# A minibinder on the surface of archaemetzincin

The surface that this binder covered on archaemetzincin from Caldisphaera centred on a loop bearing an isoleucine and a tryptophan. On one side lay a helix with an aspartate, and on the other a cluster of tyrosines. All structures and binding outcomes described here were computed, not measured.

Target sequence: MGNLKIIIQPIGITNAEDVDYLAENLSKSFPFDITIFPVIWSMQPPYGSYNIERMQYNADLINNFLANYYKDYIKDNVYVLGIAGFDGYYEGLNFVFGLANIDLRVATVYTERLKDAGSLNIYKERLLKESIHELGHLFGLGHCKNKGCVMNFSNNLEEVDKKGKDFCEECKLKLKKFKYQLQNQ

Starting binder, 65 residues: MLEEFLKKVTPEEAEEVKRLLKKYGIDFDQFLRYYKQFGKKGILMPPKNPELRALLEFMIREVEK

Computed backbone of the complex, before any changes:
């Protein structure tokens, strides 16, 4: 019967401020209570996850590594959000901003491309939006075409910057249904 | 706040703490804030690495003195 719980796990070289920012702001976008467990230490990515030719990490391997590490903690209401201080890819794509594995209850966000030269405020907003987006996937949402919804699909930073940090009303209703179904299982 | 903490331990312990904080990417001020907010239980979940757990337990003990 407890609230949804999210472990925030930094991976690689990250800023403590990123985890602090997410811990402070992440739950505000959701229509139900979420407990955040931010982790103060950074996990090293597994050696086999780096692709030298791409200079990128395989996001699928990162998610599987997190799921295995946290397998004793991941239960009905516990999820893991990894914050990776490097660039990620998924098979068939040039890169990803994030990847969610619903069955594993794990998502990751890759911050390297979000760190465009410029404003720290823009970076923090991008980090927050992508984190909310990936958690939305973990909570059963697909991509949404309603204007400004955080669940809009984004191919590039311009599209990330155009979408909001809030769910549209349709997505909020789906989230409430997800929470209700989780509590009544 | 790290400098004040390091004055409370031996020179050998201070050097090891600095090395390990860098190794594991731990910001000491963040450690203090999270310890105040989440307590021992929140800080010690979930490091399985014995070296990392020992660092965190040591810092908690010294802060609790």

Each round made replacements in the baseline, the best binder so far, and was judged against it.

## Around the target's I40 and W41

Round 1 combined Y24→T and F31→N. The binder's Y24 had formed a backbone hydrogen bond with target S42, and F31 had rested on target I40. The predicted verdict was reduced binding. The variant could not be placed reliably on the target. Polar asparagine was probably a poor partner for isoleucine, though threonine may also have contributed.

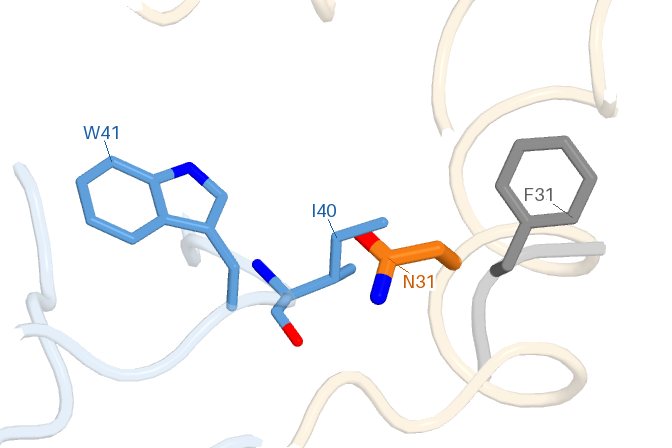
F31→N near target I40 and W41, overlaid on the earlier pose, with the old side chain gray, the new one orange and target residues blue. In every panel, a dashed line is a polar contact in that particular model; a bond that most other predictions lack is treated as absent in the text.

Round 2 paired P47→V, at a loop residue touching target W41, with A54→K, in helix 5 and without lasting target contact. Once these were introduced, the design became a far tighter binder in prediction and the new baseline. V47 kept the W41 contact, and K54 stayed clear. Binder I43 gained target I40, while binder M45 lost target I7. Removing proline may have let the loop settle, but neither replacement was tested alone.

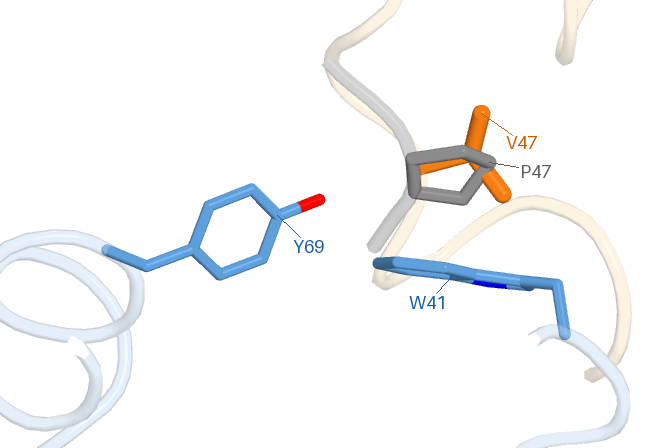
P47→V beside target W41 and Y69.

Round 3 made I43→V in helix 4, where the isoleucine lay against target I40. Predicted binding afterwards was weaker. Valine only grazed I40, and binder P46 lost its contact with target V39. One carbon fewer apparently left the side chain too short.

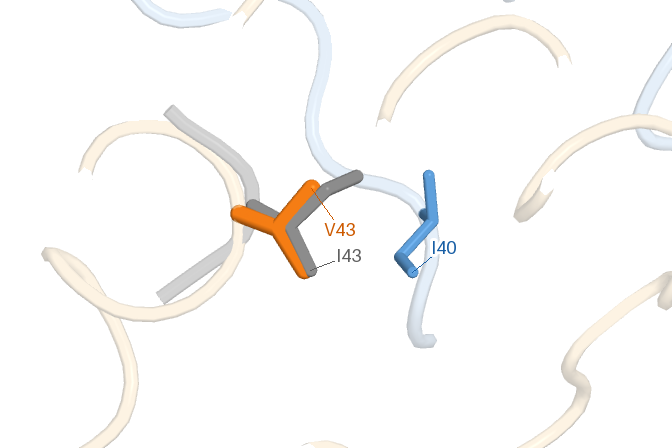
I43→V beside target I40.

## The binder's loops and the tyrosine cluster

Round 4 joined D29→E, in helix 3 and off the interface, to P46→F. This loop proline had touched target V39 and Y70, with a backbone hydrogen bond to Y69. When the pair entered the baseline, modelled binding was greatly weakened. No dependable arrangement of the complex emerged, so contacts could not show which change was responsible.

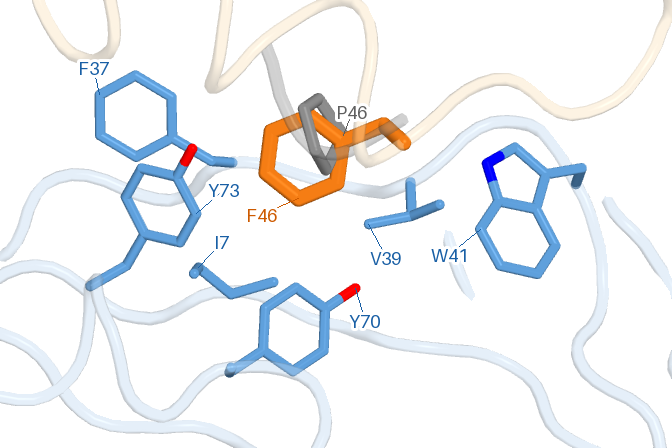
P46→F among target I7, F37, V39, W41, Y70 and Y73.

Round 5 tried P46→Y at the same proline, with G42→M at a helix 4 glycine that made no persistent target contact. The computed effect was a large loss of binding, and the binder's position was again uncertain. Both changes added bulk, so crowding was one possible cause.

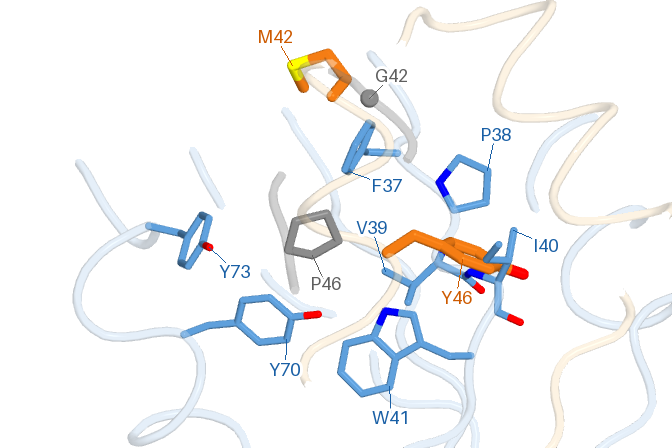
P46→Y and G42→M, overlaid on the earlier pose, near target F37, V39, W41, Y70 and Y73.

Round 6 introduced D27→Y and V47→Y, at loop residues that had touched target A16 and W41 respectively. The verdict was sharply reduced predicted binding. No convincing bound structure was found; either ring may have been too large for its site.

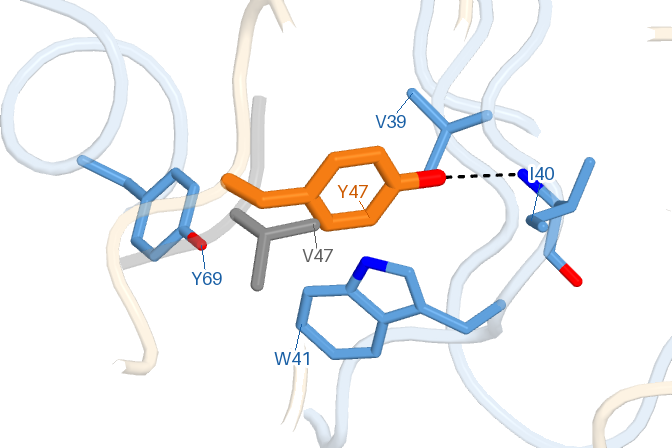
V47→Y near target V39, I40, W41 and Y69.

Round 7 combined L2→F, in helix 1 and away from the target, with P46→F at the proline beside target V39 and Y70. With these in place, the design became a tighter predicted binder and replaced the baseline. F46 kept the backbone bond to target Y69 and lay against I7, F37, Y70 and Y73, although binder M45 no longer nestled against Y73. F2 made no steady contact. The ring plausibly filled a hydrophobic pocket, but round 4 had included it too, so the accompanying replacement evidently mattered.

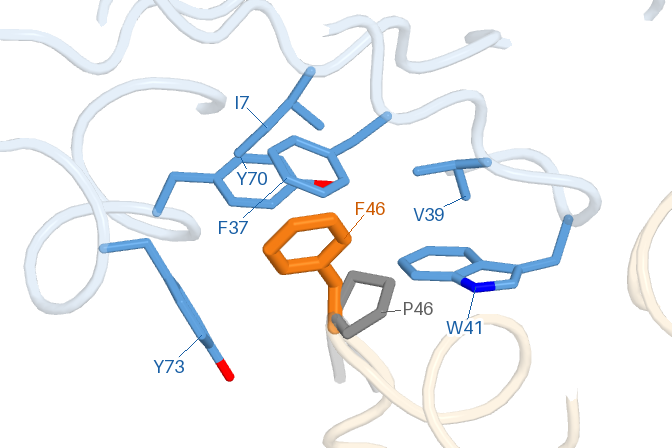
P46→F among target I7, F37, V39, W41, Y70 and Y73.

Round 8 made Q30→N and K48→R. In helix 3, Q30 had hydrogen-bonded to target D20 and the A16 backbone while touching I40; the loop residue K48 had held target Y69 through hydrogen bonds and packing. Computed binding afterwards was much weaker. N30 merely brushed A16 and D20, and R48 kept only part of the bonding to Y69. Binder D27 and I43 also lost contacts, though F46 gained target V39. The shorter amide probably could not reach its partners.

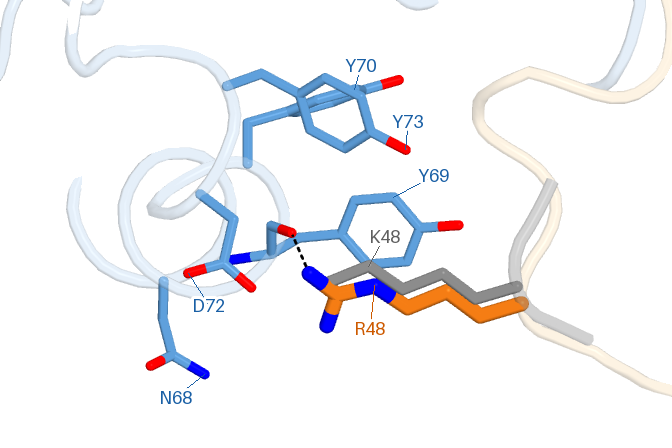
K48→R near target N68, Y69, Y70, D72 and Y73.

## Helix 5 and the pocket at position 46

Round 9 made L56→F alone, at a helix 5 leucine that scarcely reached target I40. When it was introduced, predicted binding improved, and the variant became the baseline. F56 lay against both I40 and W41 of the target, and binder F46 gained V39. The larger ring seemed to close a gap, outweighing contacts lost by binder I26, D27 and F38.

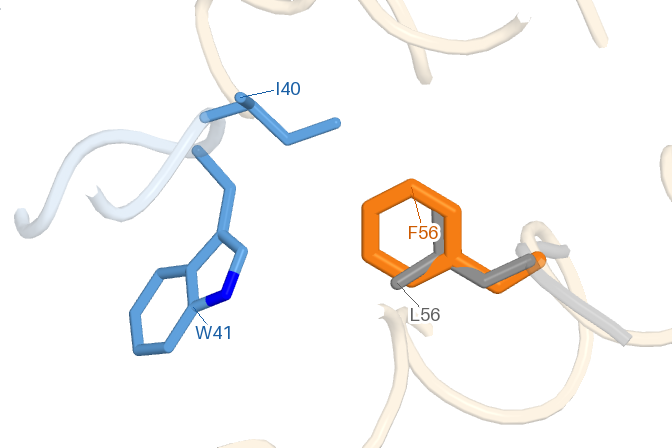
L56→F beside target I40 and W41.

Round 10 paired F46→Q with L52→K. F46 had occupied the pocket of target I7, F37, V39, Y70 and Y73, while L52 in helix 5 had leaned on W41. The effect was a steep fall in predicted binding, with no trustworthy placement of the binder. Polar or charged groups were probably costly to bury at these sites.

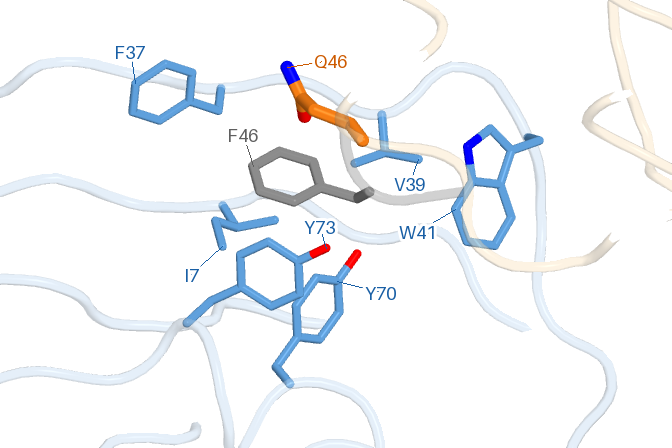
F46→Q, overlaid on the earlier pose, among target I7, F37, V39, W41, Y70 and Y73.

Round 11 combined F46→L in that pocket with Y34→W in helix 3, where the tyrosine had hydrogen-bonded to target D20 and covered P38 and I40. The computed verdict was greatly reduced binding. W34 kept those partners and added target A23, whereas L46 missed F37 and V39. Incomplete filling of the pocket was a likely cause, though the bulkier tryptophan could not be excluded.

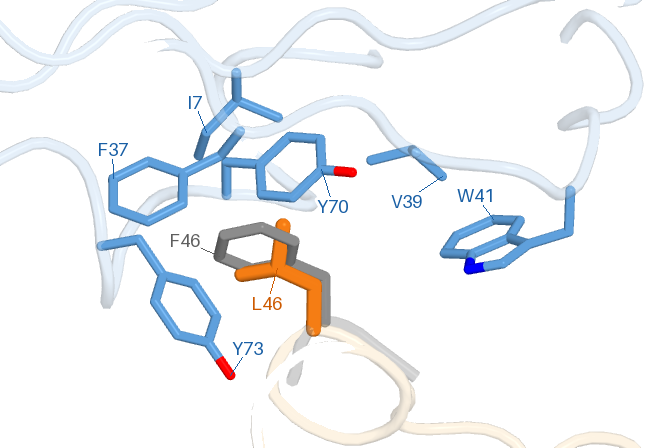
F46→L among target I7, F37, V39, W41, Y70 and Y73.

Round 12 made F46→V in the pocket and V47→M next door, where valine had touched target W41. Once both were introduced, the design became a much weaker binder in the model. V46 lost target I7, F37 and V39, M47 only skimmed W41 and Y69, and binder F56 also lost W41. Packing appeared to loosen at both the pocket and the tryptophan.

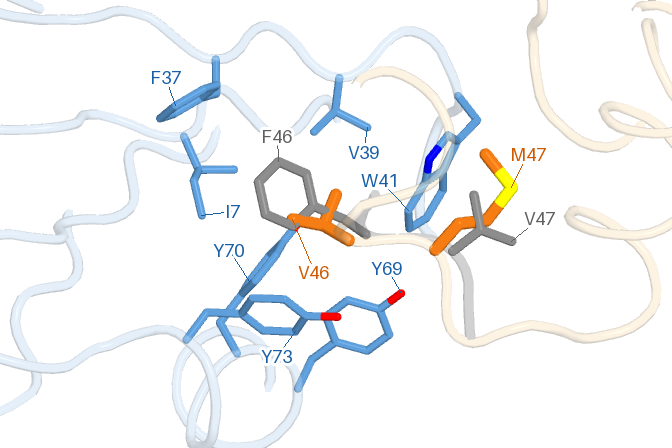
F46→V and V47→M near target I7, F37, V39, W41, Y69, Y70 and Y73.

Round 13 joined Q30→N, at the glutamine bridging target A16 and D20, to F46→S in the pocket. Binding afterwards was predicted to be far weaker. N30 made only faint contacts. S46 gained a hydrogen bond to target W41 but gave up I7, F37, V39 and Y73, and binder V47 lost W41. The new bond apparently could not offset shortening both side chains.

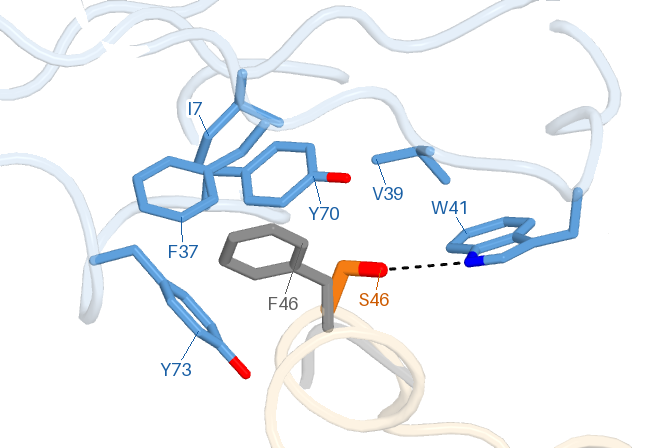
F46→S among target I7, F37, V39, W41, Y70 and Y73.

## The rim and the target's D20

Round 14 made K23→E in helix 2, where lysine had just brushed target Q44. When it was introduced, predicted binding was left essentially unchanged, and the baseline stayed. E23 formed a backbone hydrogen bond with Q44, while binder Y34 lost some packing against target D20. Charge seemed to matter little at this edge.

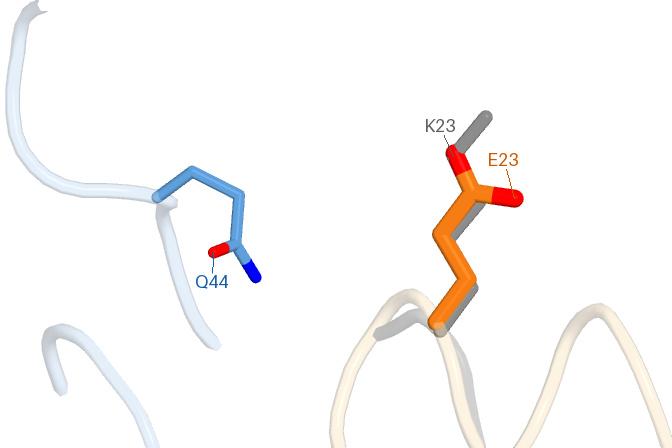
K23→E beside target Q44.

Round 15 paired M45→Y with V47→W. M45, in helix 4, had touched target F37 and made a backbone hydrogen bond with Y73; V47 had rested on W41. The modelled effect was a large drop in binding, and the complex could not be confidently assembled. Large rings on both sides of F46 may have crowded the loop.

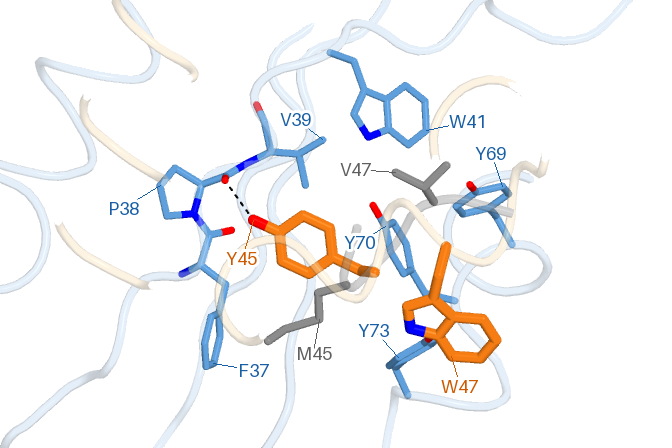
M45→Y and V47→W near target F37, P38, V39, W41, Y69, Y70 and Y73.

Round 16 combined Q30→H, at the link to target A16 and D20, with F56→W, at the ring covering target I40 and W41. The predicted verdict was much reduced binding. W56 kept both partners. H30 still bonded to D20 but lost A16, and binder F31 lost I40. A rigid imidazole probably could not reproduce glutamine's bridge, though tryptophan may have disturbed nearby packing.

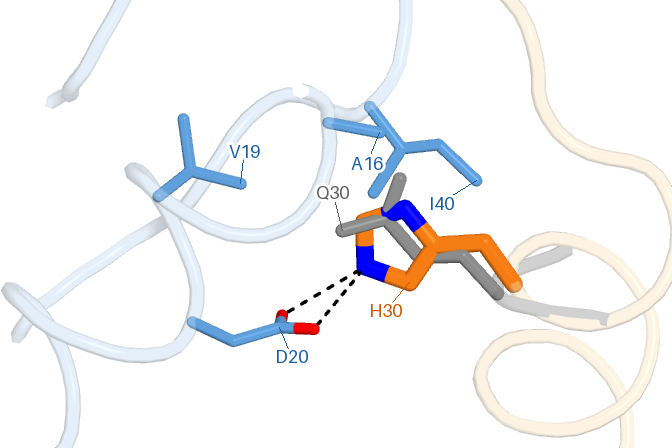
Q30→H near target A16, V19, D20 and I40.

Round 17 tried Q30→N and F56→M at those same sites. With both introduced, the design became a far weaker predicted binder. M56 still touched target I40 and W41, but N30 only rested against A16, without hydrogen bonds. As in the other N30 variants, lost reach was the likeliest explanation.

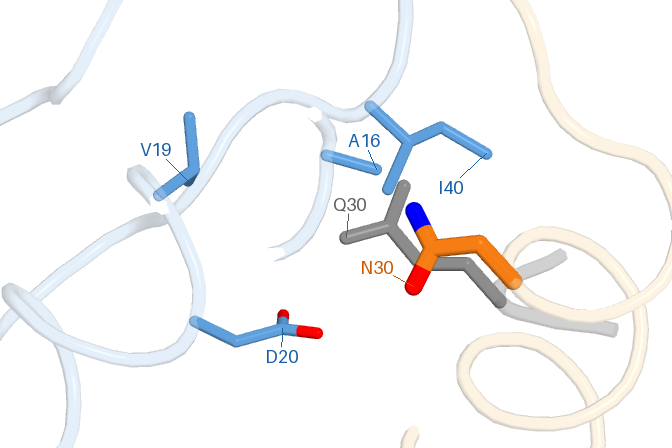
Q30→N near target A16, V19, D20 and I40.

Round 18 made Y24→V, at the backbone link to target S42, and F46→Y in the pocket. Computed binding afterwards was much weaker, and no reliable bound geometry emerged. The pocket may not have accommodated a hydroxyl, or valine, branched near the backbone like round 1's threonine, may have unsettled helix 2.

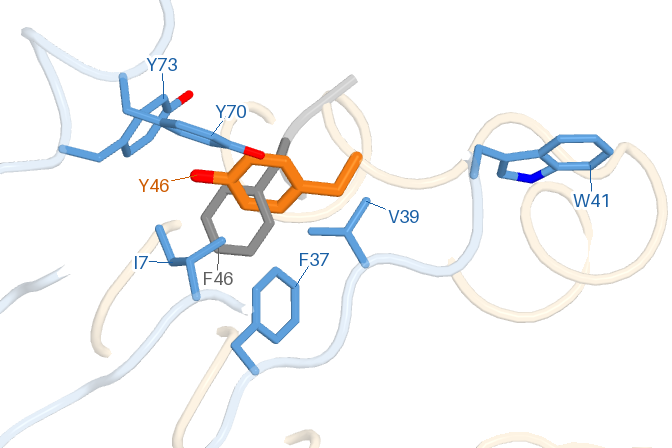
F46→Y among target I7, F37, V39, W41, Y70 and Y73.

## The whole interface

The best design came from round 9 and carried L2→F, P46→F, P47→V, A54→K and L56→F. It was predicted to bind far better than the starting binder, with a confidently modelled interface.

Final sequence: MFEEFLKKVTPEEAEEVKRLLKKYGIDFDQFLRYYKQFGKKGILMFVKNPELRKLFEFMIREVEK

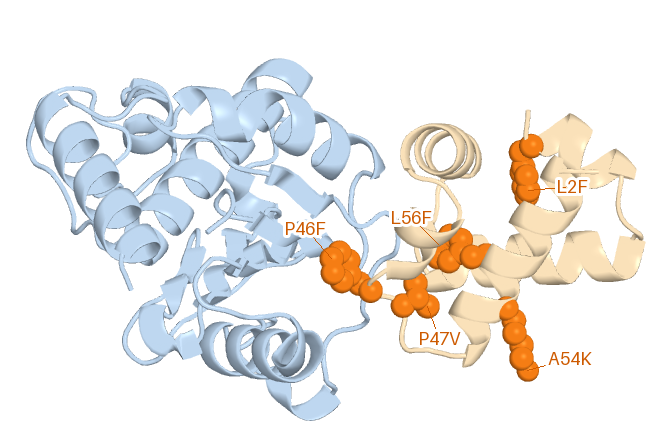
The final complex, with the target pale blue, the binder pale orange and side chains that differ from the start as orange spheres.

The predictions favored hydrophobic cover for the target's I40 and W41, supplied by binder I26, F31, V47, L52 and F56. Single replacements supported phenylalanine over leucine at 56 and isoleucine over valine at 43. In the pocket of target I7, F37, V39, Y70 and Y73, they favored phenylalanine at binder position 46, flanked by methionine and a compact valine.

Polar anchors framed this core. Binder Q30 bridged the target's A16 backbone and D20, which also took a salt bridge from R33 and a hydrogen bond from Y34. Binder Y24 held target S42 through the backbone, and K48 held Y69.

The predictions argued against smaller or polar residues at 46, large rings at 47, asparagine or histidine at 30, and polar groups at 31 or 52. These cautions all came from paired replacements, so they applied less certainly to any one position.